# A minibinder for the beet necrotic yellow vein virus helicase domain

The target was the C-terminal helicase domain of the replicase from beet necrotic yellow vein virus, a positive-strand RNA virus. Its binding site was a largely nonpolar surface of helices and adjoining loops, with a few polar side chains.

Target sequence: IMNFRNPVRDVKVLNYLFGSRMVPMSSVEKGFSFGDVKEFSSLSNIPDTKIIHYSDETGEHMMPDYVRGVSKTTVRANQGSTYDNVVLPVLPSDLNLINSAELNLVALSRHRNKLTILLDNDGMNIGAVLKGMLEGVPEELERRDYIVGMY

Starting minibinder of 71 residues: HLKGFKLDVKIDDKGKMILTPYYSDISPEDATAEIKKTFEENKGKMSPYQQEIFKVAMQMATRFNEIRANQ

In silico complex, binder last:
Amino acid sequence: IMNFRNPVRDVKVLNYLFGSRMVPMSSVEKGFSFGDVKEFSSLSNIPDTKIIHYSDETGEHMMPDYVRGVSKTTVRANQGSTYDNVVLPVLPSDLNLINSAELNLVALSRHRNKLTILLDNDGMNIGAVLKGMLEGVPEELERRDYIVGMY
Amino acid sequence: HLKGFKLDVKIDDKGKMILTPYYSDISPEDATAEIKKTFEENKGKMSPYQQEIFKVAMQMATRFNEIRANQ
């Protein structure tokens, strides 16, 4: 299955994590990135950026009444949609959702250019395991899984 | 021959929990068993909040290892 949406390295990481067999077709090499939830205001103001969150509670916490016009959606509601840049804040209220492989595949594959996962480093920081999963994928997979001209 | 996902932990001198998630050369099944052993060996050093974080991390790692074991 050809993936024209997600960055090349990100597709290879997703294939490794979820056992999928996507062929990366994007011109963008890498999009996975990490930050801190304290950076949310500066990141959410970037044009062509979508806020995606696991729980309604996280969405409500990150988007108070005075932050109007910022587009947000849950992971569950976002199946099939793709955006240039995605911001994914992870808070303690997401505790019982981030262990779902199905939700994680949706959450991690909505971006064409950049996905910034925001961690709660000063708090419970339940997203740290997600960071380890994404950053720990063996480097050699980029070389062995890339097959050019296989048709 | 898939690598198992491991989850190590240290509690530093200030009481901060440091999680080290990584892939290893052991099987997914053995990695899950080692995570459970790591929790039991370290839970006495953890606050209730730290234990809850580790339990969720362990559930994530266990689920990932189950997916890999079934490939």
């Amino acid at each position: 299955i050809m993936n024209f949406r997600n960055p090349v390295r990100d597709v290879k990481v997703l294939n490794y994590l979820f056992g999928s067999r996507m062929v990366p077709m994007s011109s963008v090499e890498k999009g996975f990135s990490f930050g801190d939830v304290k950076e949310f205001s500066s990141l959410s103001n970037i044009p062509d950026t979508k806020i995606i969150h696991y729980s309604d509670e996280t969405g409500e916490h990150m988007m108070p009444d005075y932050v109007r016009g910022v587009s947000k959606t849950t992971v569950r509601a976002n199946q099939g949609s793709t955006y240039d840049n995605v911001v994914l804040p992870v808070l303690p209220s997401d505790l019982n959702l981030i262990n779902s492989a199905e939700l994680n595949l949706v959450a991690l594959s909505r971006h064409r250019n950049k996905l910034t996962i925001l961690l709660d480093n000063d708090g419970m920081n339940i997203g740290a395991v997600l960071k380890g999963m994404l950053e720990g994928v063996p480097e050699e997979l980029e070389r062995r899984d890339y097959i050019v001209g296989m048709y | 021959h898939l690598k198992g996902f491991k989850l190590d932990v240290k509690i530093d001198d200030k009481g901060k929990m440091i999680l080290t998630p990584y892939y290893s050369d052991i099987s997914p099944e053995d990695a899950t068993a080692e995570i459970k052993k790591t929790f039991e060996e370290n839970k006495g050093k953890m606050s209730p909040y730290q234990q809850e974080i580790f339990k969720v991390a362990m559930q994530m790692a266990t689920r990932f290892n189950e997916i890999r074991a079934n490939q």

Initially, the binder's two strands laid F5, L7, P21 and Y23 against the target stretch from V129 to V137. Its second helix ran from target L95 past N99 and M133 to Y16. All structures and binding effects described here were computed rather than measured. Each round was compared with the best design up to that point, called the reference.

## The first strand

Round 1 changed V to L at position 9 and was predicted to be neutral. Neither side chain made steady contact with the target from this strand position, so the extra carbon presumably had little to act on. Binder M60 gained a contact with target L130, but the starting design remained the reference.

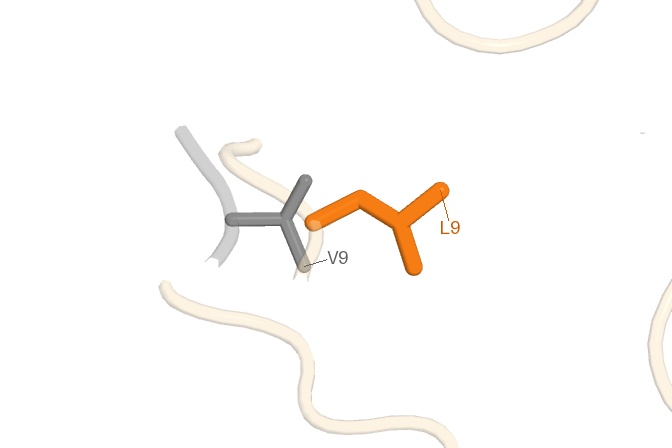
V to L at position 9, with the old side chain gray and the new one orange; target residues, blue in close-ups, were too distant to be drawn. Dashes in these pictures mark polar contacts in a single prediction; the text goes by what most predictions agree on, which may be fewer bonds.

## The second helix over target I98, N99 and V129

Round 2 combined K to D at position 3 with M to T at position 60, and was inferior by the score. Binder M60 had rested on target I98, N99 and V129, while the binder's loop residue K3 had grazed target Y16 and P138. The variant could not be placed reliably. A short, polar threonine may have suited that patch poorly, although the charge reversal could also have been responsible.

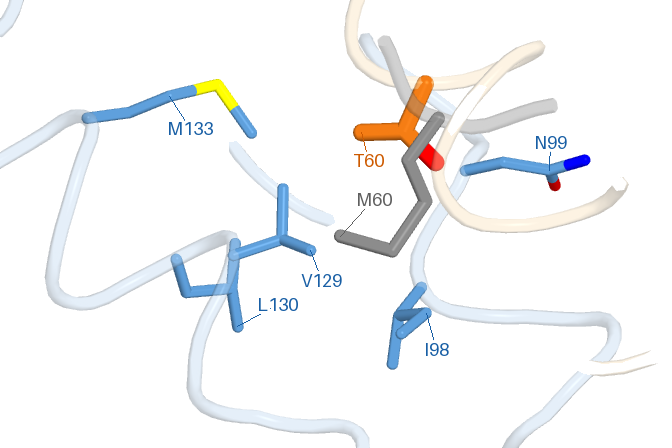
M to T at position 60, with target I98, N99, V129, L130 and M133.

In round 3, I to G at position 35 and M to I at position 60 were predicted to weaken binding slightly. Binder I35, in the first helix, had no steady target contact, and the variant's pose was too uncertain to interpret. Glycine might have loosened that helix, or isoleucine might have fitted less well than flexible methionine.

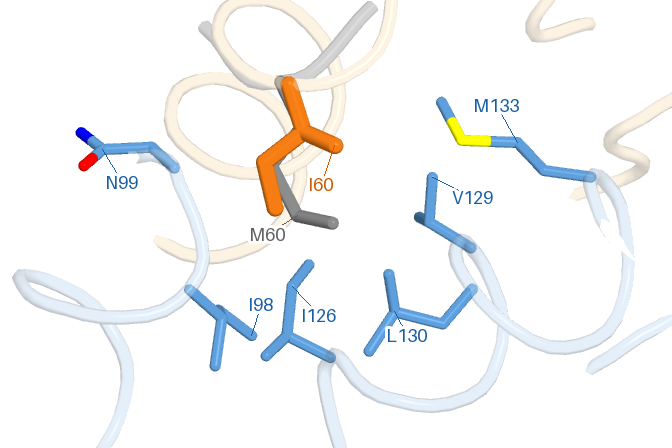
M to I at position 60, with target residues including I98, I126, V129 and M133.

Round 4 made a single substitution, M to L at position 60, which was level with the reference by the score. Leucine kept target N99 but exchanged I98 and V129 for M133. The pose shifted, bringing binder L2 onto target Y16, binder K3 onto target L141, and binder D8 into a salt bridge with target R143. These gains may have offset the lost packing.

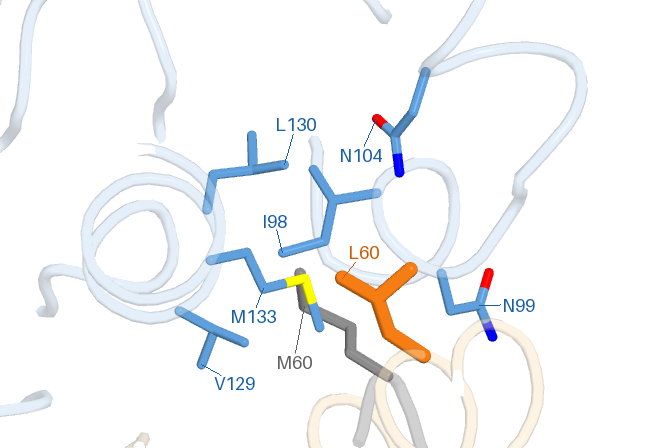
M to L at position 60, with target residues including I98, N99, V129 and M133.

Round 5 paired V to F at position 56 with Q to N at position 71, a combination predicted to be deleterious. Binder V56 had lain against target L95, and the binder's terminal Q71 against target G19. No dependable pose emerged afterward. A phenyl ring could have crowded the helix's contact face, but its effect was not separated from that of the shorter terminal side chain.

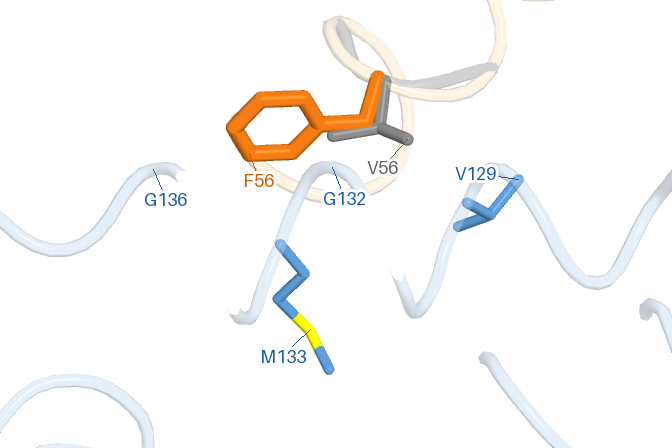
V to F at position 56, with the old binder laid onto the new pose beside target V129, G132, M133 and G136.

Round 6, M to V at position 60 with R to I at position 68, was predicted to be neutral. Valine retained target I98 and V129 but not N99. Isoleucine lost the arginine's packing and backbone hydrogen bond with target Y16. In a shifted pose, binder Q59 lost its hydrogen bond to target N99, while binder K3 engaged target Y16 and L141 and binder D8 paired with target R143. The tolerance of valine suggested that side-chain branching alone did not explain the threonine and isoleucine results. The starting design was still the reference.

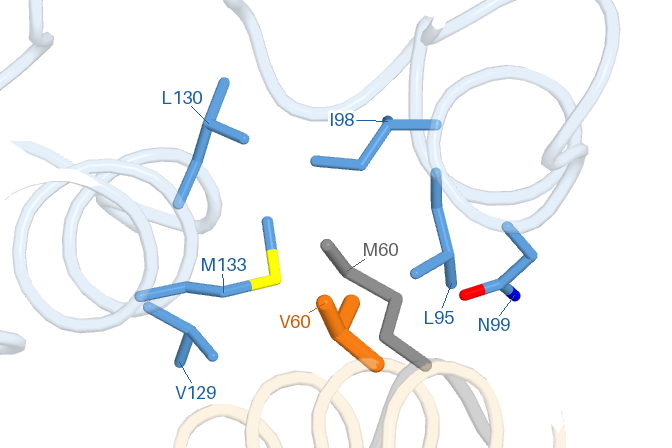
M to V at position 60, with target residues including L95, I98, N99 and V129.

## The second strand near target N125

Round 7 changed I to E at position 18 and was slightly superior by the score. Neither residue touched the target steadily, so the contacts did not explain this small gain. The glutamate was carried forward in the new reference.

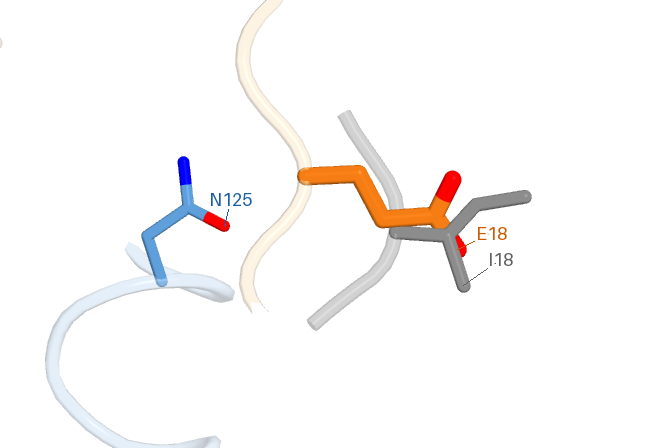
I to E at position 18, with target N125.

## The helical face between target L95 and L17

In round 8, M to F at position 60 and F to N at position 64 were predicted to leave binding about unchanged. The new ring covered the same target residues as methionine did in this reference: I98, N99, V129, L130 and M133. Asparagine kept target M133 but gave up L17 and F18. Some packing was lost elsewhere, while binder H1 gained a hydrogen bond to target D145. Position 60 apparently had room for an aromatic ring, at least beside a smaller neighbor, but the pair was not kept.

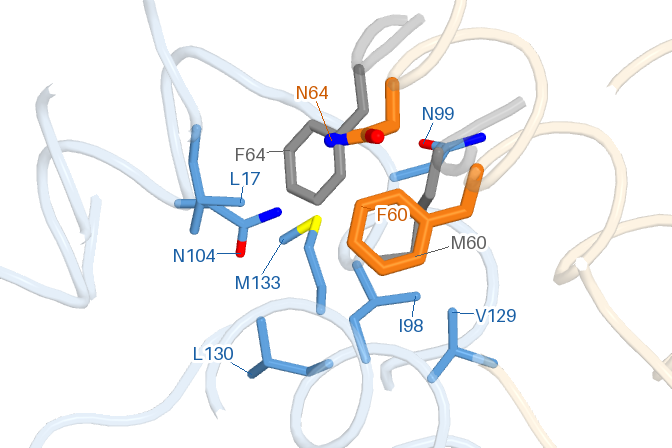
M to F at position 60 and F to N at position 64, with target residues including L17, I98, V129 and M133.

Round 9 introduced Y to R at position 22 and Q to K at position 59, and was slightly inferior by the score. Position 22, on the second strand, had no steady target contact in either form. Lysine leaned on target N99 without the hydrogen bond that glutamine had made. Binder K3 gained a salt bridge to target E140, but binder F5 and P21 both lost target V129. Poorer strand packing may have contributed, and both substitutions were set aside.

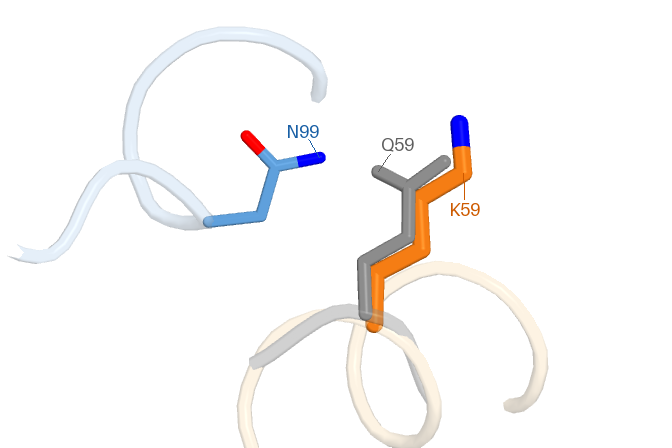
Q to K at position 59, with target N99.

Round 10, R to F at position 63, was predicted to be neutral. Arginine had only brushed target A101, whereas phenylalanine settled against it. Binder R68 meanwhile moved its hydrogen bond from target Y16 to the backbone of target L17. Alanine offers a ring little surface to bury, which may explain why closer contact brought no advantage. The reference stood.

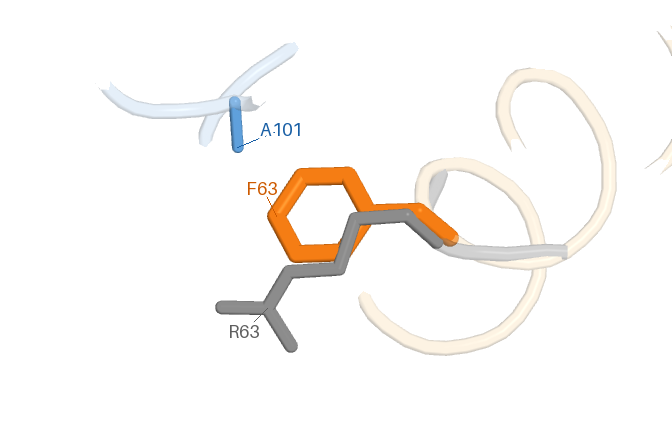
R to F at position 63, with target A101.

Round 11 joined Q to K at position 59 with F to V at position 64, and was predicted to strengthen binding. Lysine scarcely reached target N99, and valine held target L17 and M133 while releasing F18. Binder F5 lost target V129, and binder R68 lost its hydrogen bond to target Y16, so added contacts could not account for the gain. Since K59 had also appeared in a slightly inferior design, an easier fit of the compact valine was a plausible, though unisolated, cause. Both substitutions entered the reference.

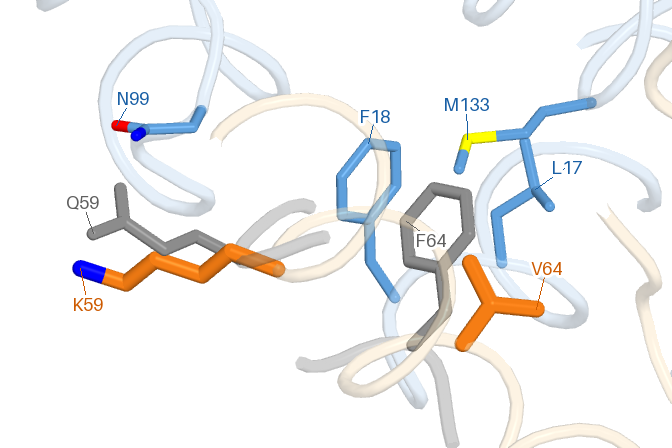
F to V at position 64 and Q to K at position 59, with target L17, F18, N99 and M133.

Round 12 changed I to V at position 53, with a neutral predicted effect. The shorter side chain still met target L95 and also reached M124. Binder M17 and L19 gained contacts with target N125, as did binder I67 with target G19. Either aliphatic residue seemed adequate here, and isoleucine stayed.

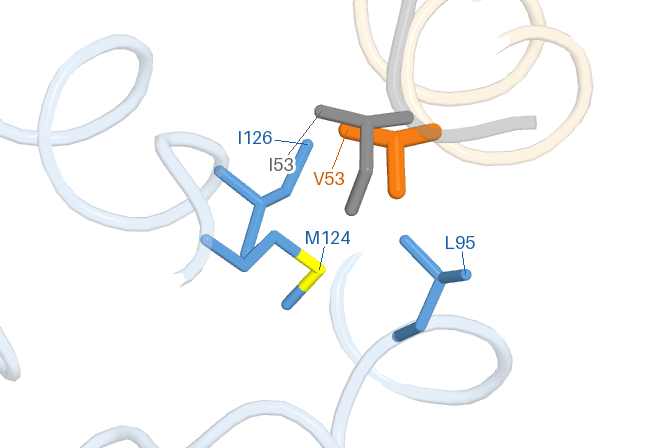
I to V at position 53, with target L95, M124 and I126.

In round 13, L to Y at position 7 together with V to F at position 64 was far inferior by the score. Binder L7 had lightly touched target V129, whereas tyrosine found no steady partner. The restored phenylalanine met target Y16 and L17 instead of L17 and M133, and binder V56 lost target N99, although the binder's N-terminal residues gained contacts. Earlier references had accommodated F64, so suspicion also fell on the larger, more polar tyrosine. Neither substitution could be blamed alone, and neither was kept.

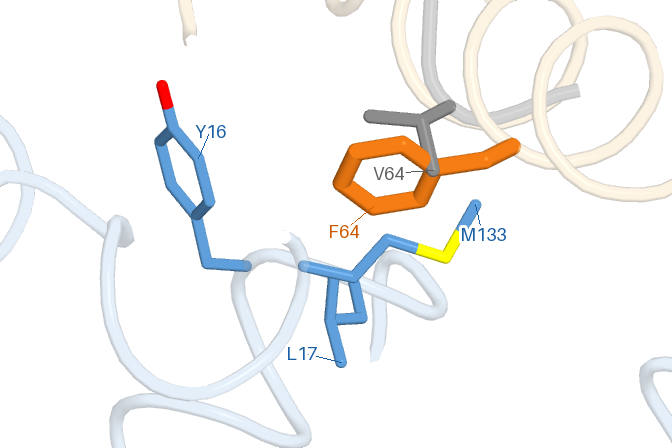
V to F at position 64, with target Y16, L17 and M133.

## The rim around target Y16

Round 14 changed R to F at position 68, near the end of the second helix, and was predicted to be neutral. Phenylalanine preserved packing against target Y16 but could not form the arginine's salt bridge with target D145. Binder H1 gained target Y146, while binder M60 and V64 lost target M133 and L17, respectively. The reference was unchanged.

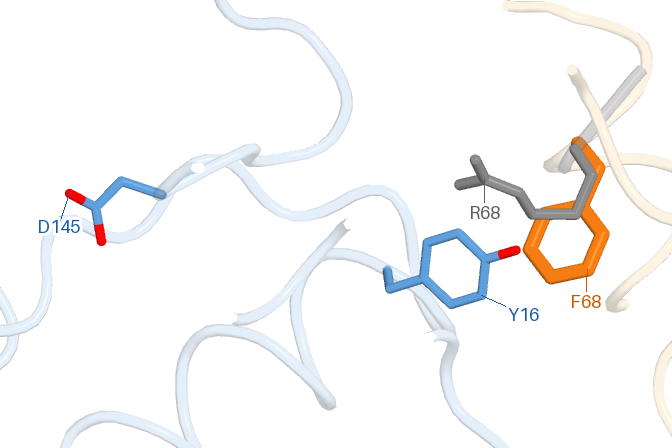
R to F at position 68, with target Y16 and D145.

Round 15, R to M at position 68, was comparable to the reference by the score. Methionine also lay against target Y16 without the salt bridge, and binder F5, L19 and M60 picked up nonpolar contacts. The ion pair therefore appeared dispensable, as often happens where water competes for charged groups. Arginine was retained.

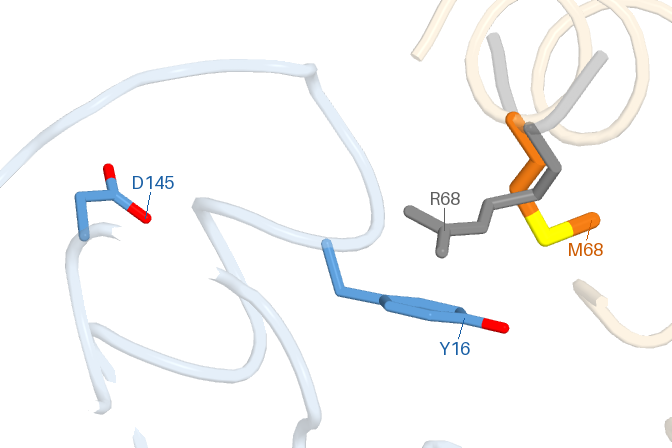
R to M at position 68, with target Y16 and D145.

Round 16 made two loop substitutions, K to Y at position 3 and D to Y at position 25, which together were predicted to be beneficial. Where lysine had only skimmed target Y16, binder Y3 packed against target P138 and L141 and formed a hydrogen bond to target E140. Binder Y25, like the aspartate before it, made no steady contact, although nearby binder Y23 gained target P138. A ring bearing a hydroxyl plausibly suited this mixed nonpolar and acidic patch, but an indirect contribution from position 25 remained possible. Both tyrosines were kept.

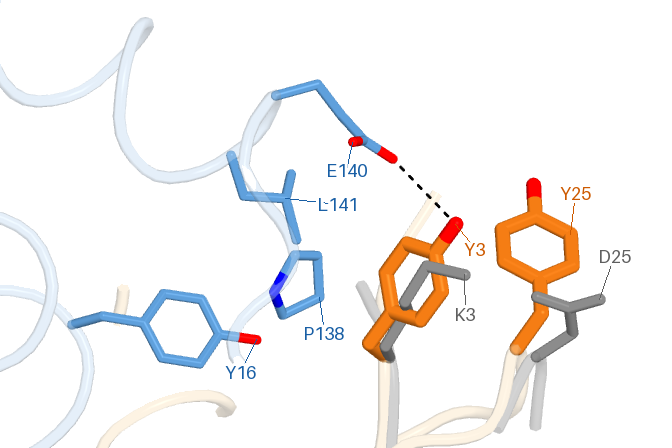
K to Y at position 3 and D to Y at position 25, with target Y16, P138, E140 and L141.

## The interface as a whole

The best design came from round 16 and differed from the start by carrying Y3, E18, Y25, K59 and V64. It was far superior to the starting design by the score, and its interface was predicted with moderate confidence.

Final sequence: HLYGFKLDVKIDDKGKMELTPYYSYISPEDATAEIKKTFEENKGKMSPYQQEIFKVAMKMATRVNEIRANQ

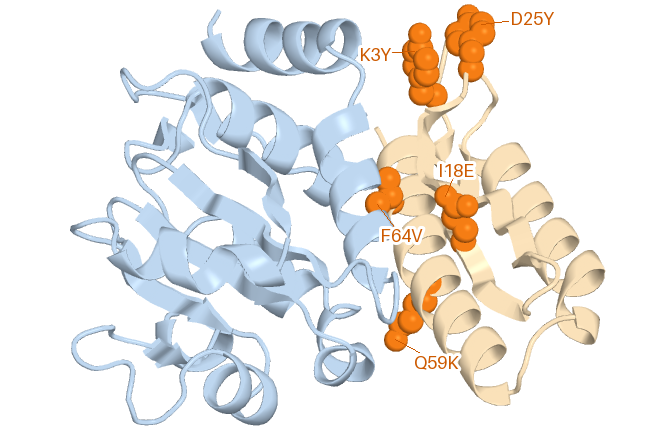
The whole final complex, with the target pale blue, the binder pale orange and the side chains that differed from the start as orange spheres.

The predictions favored a mostly nonpolar face shared between helix and strands. On the helix, binder I53 and V56 covered target L95, binder M60 spanned target I98, N99, I126, V129 and M133, and binder V64 and I67 met target L17. Aliphatic residues suited positions 53, 56 and 64, while position 60 tolerated several hydrophobic shapes without any improving on methionine. On the strands, binder F5, L7 and P21 covered target V129, G132 and M133.

Toward the edges, the predictions favored tyrosines that both packed and formed hydrogen bonds: binder Y23 to the backbone of target M133, and binder Y3 to target E140. Binder positions 63 and 68 did not appear to need their charge. The changes to avoid were seen only in pairs, most strongly binder Y7 with F64, then D3 with T60 and F56 with N71, and more mildly G35 with I60 and R22 with K59.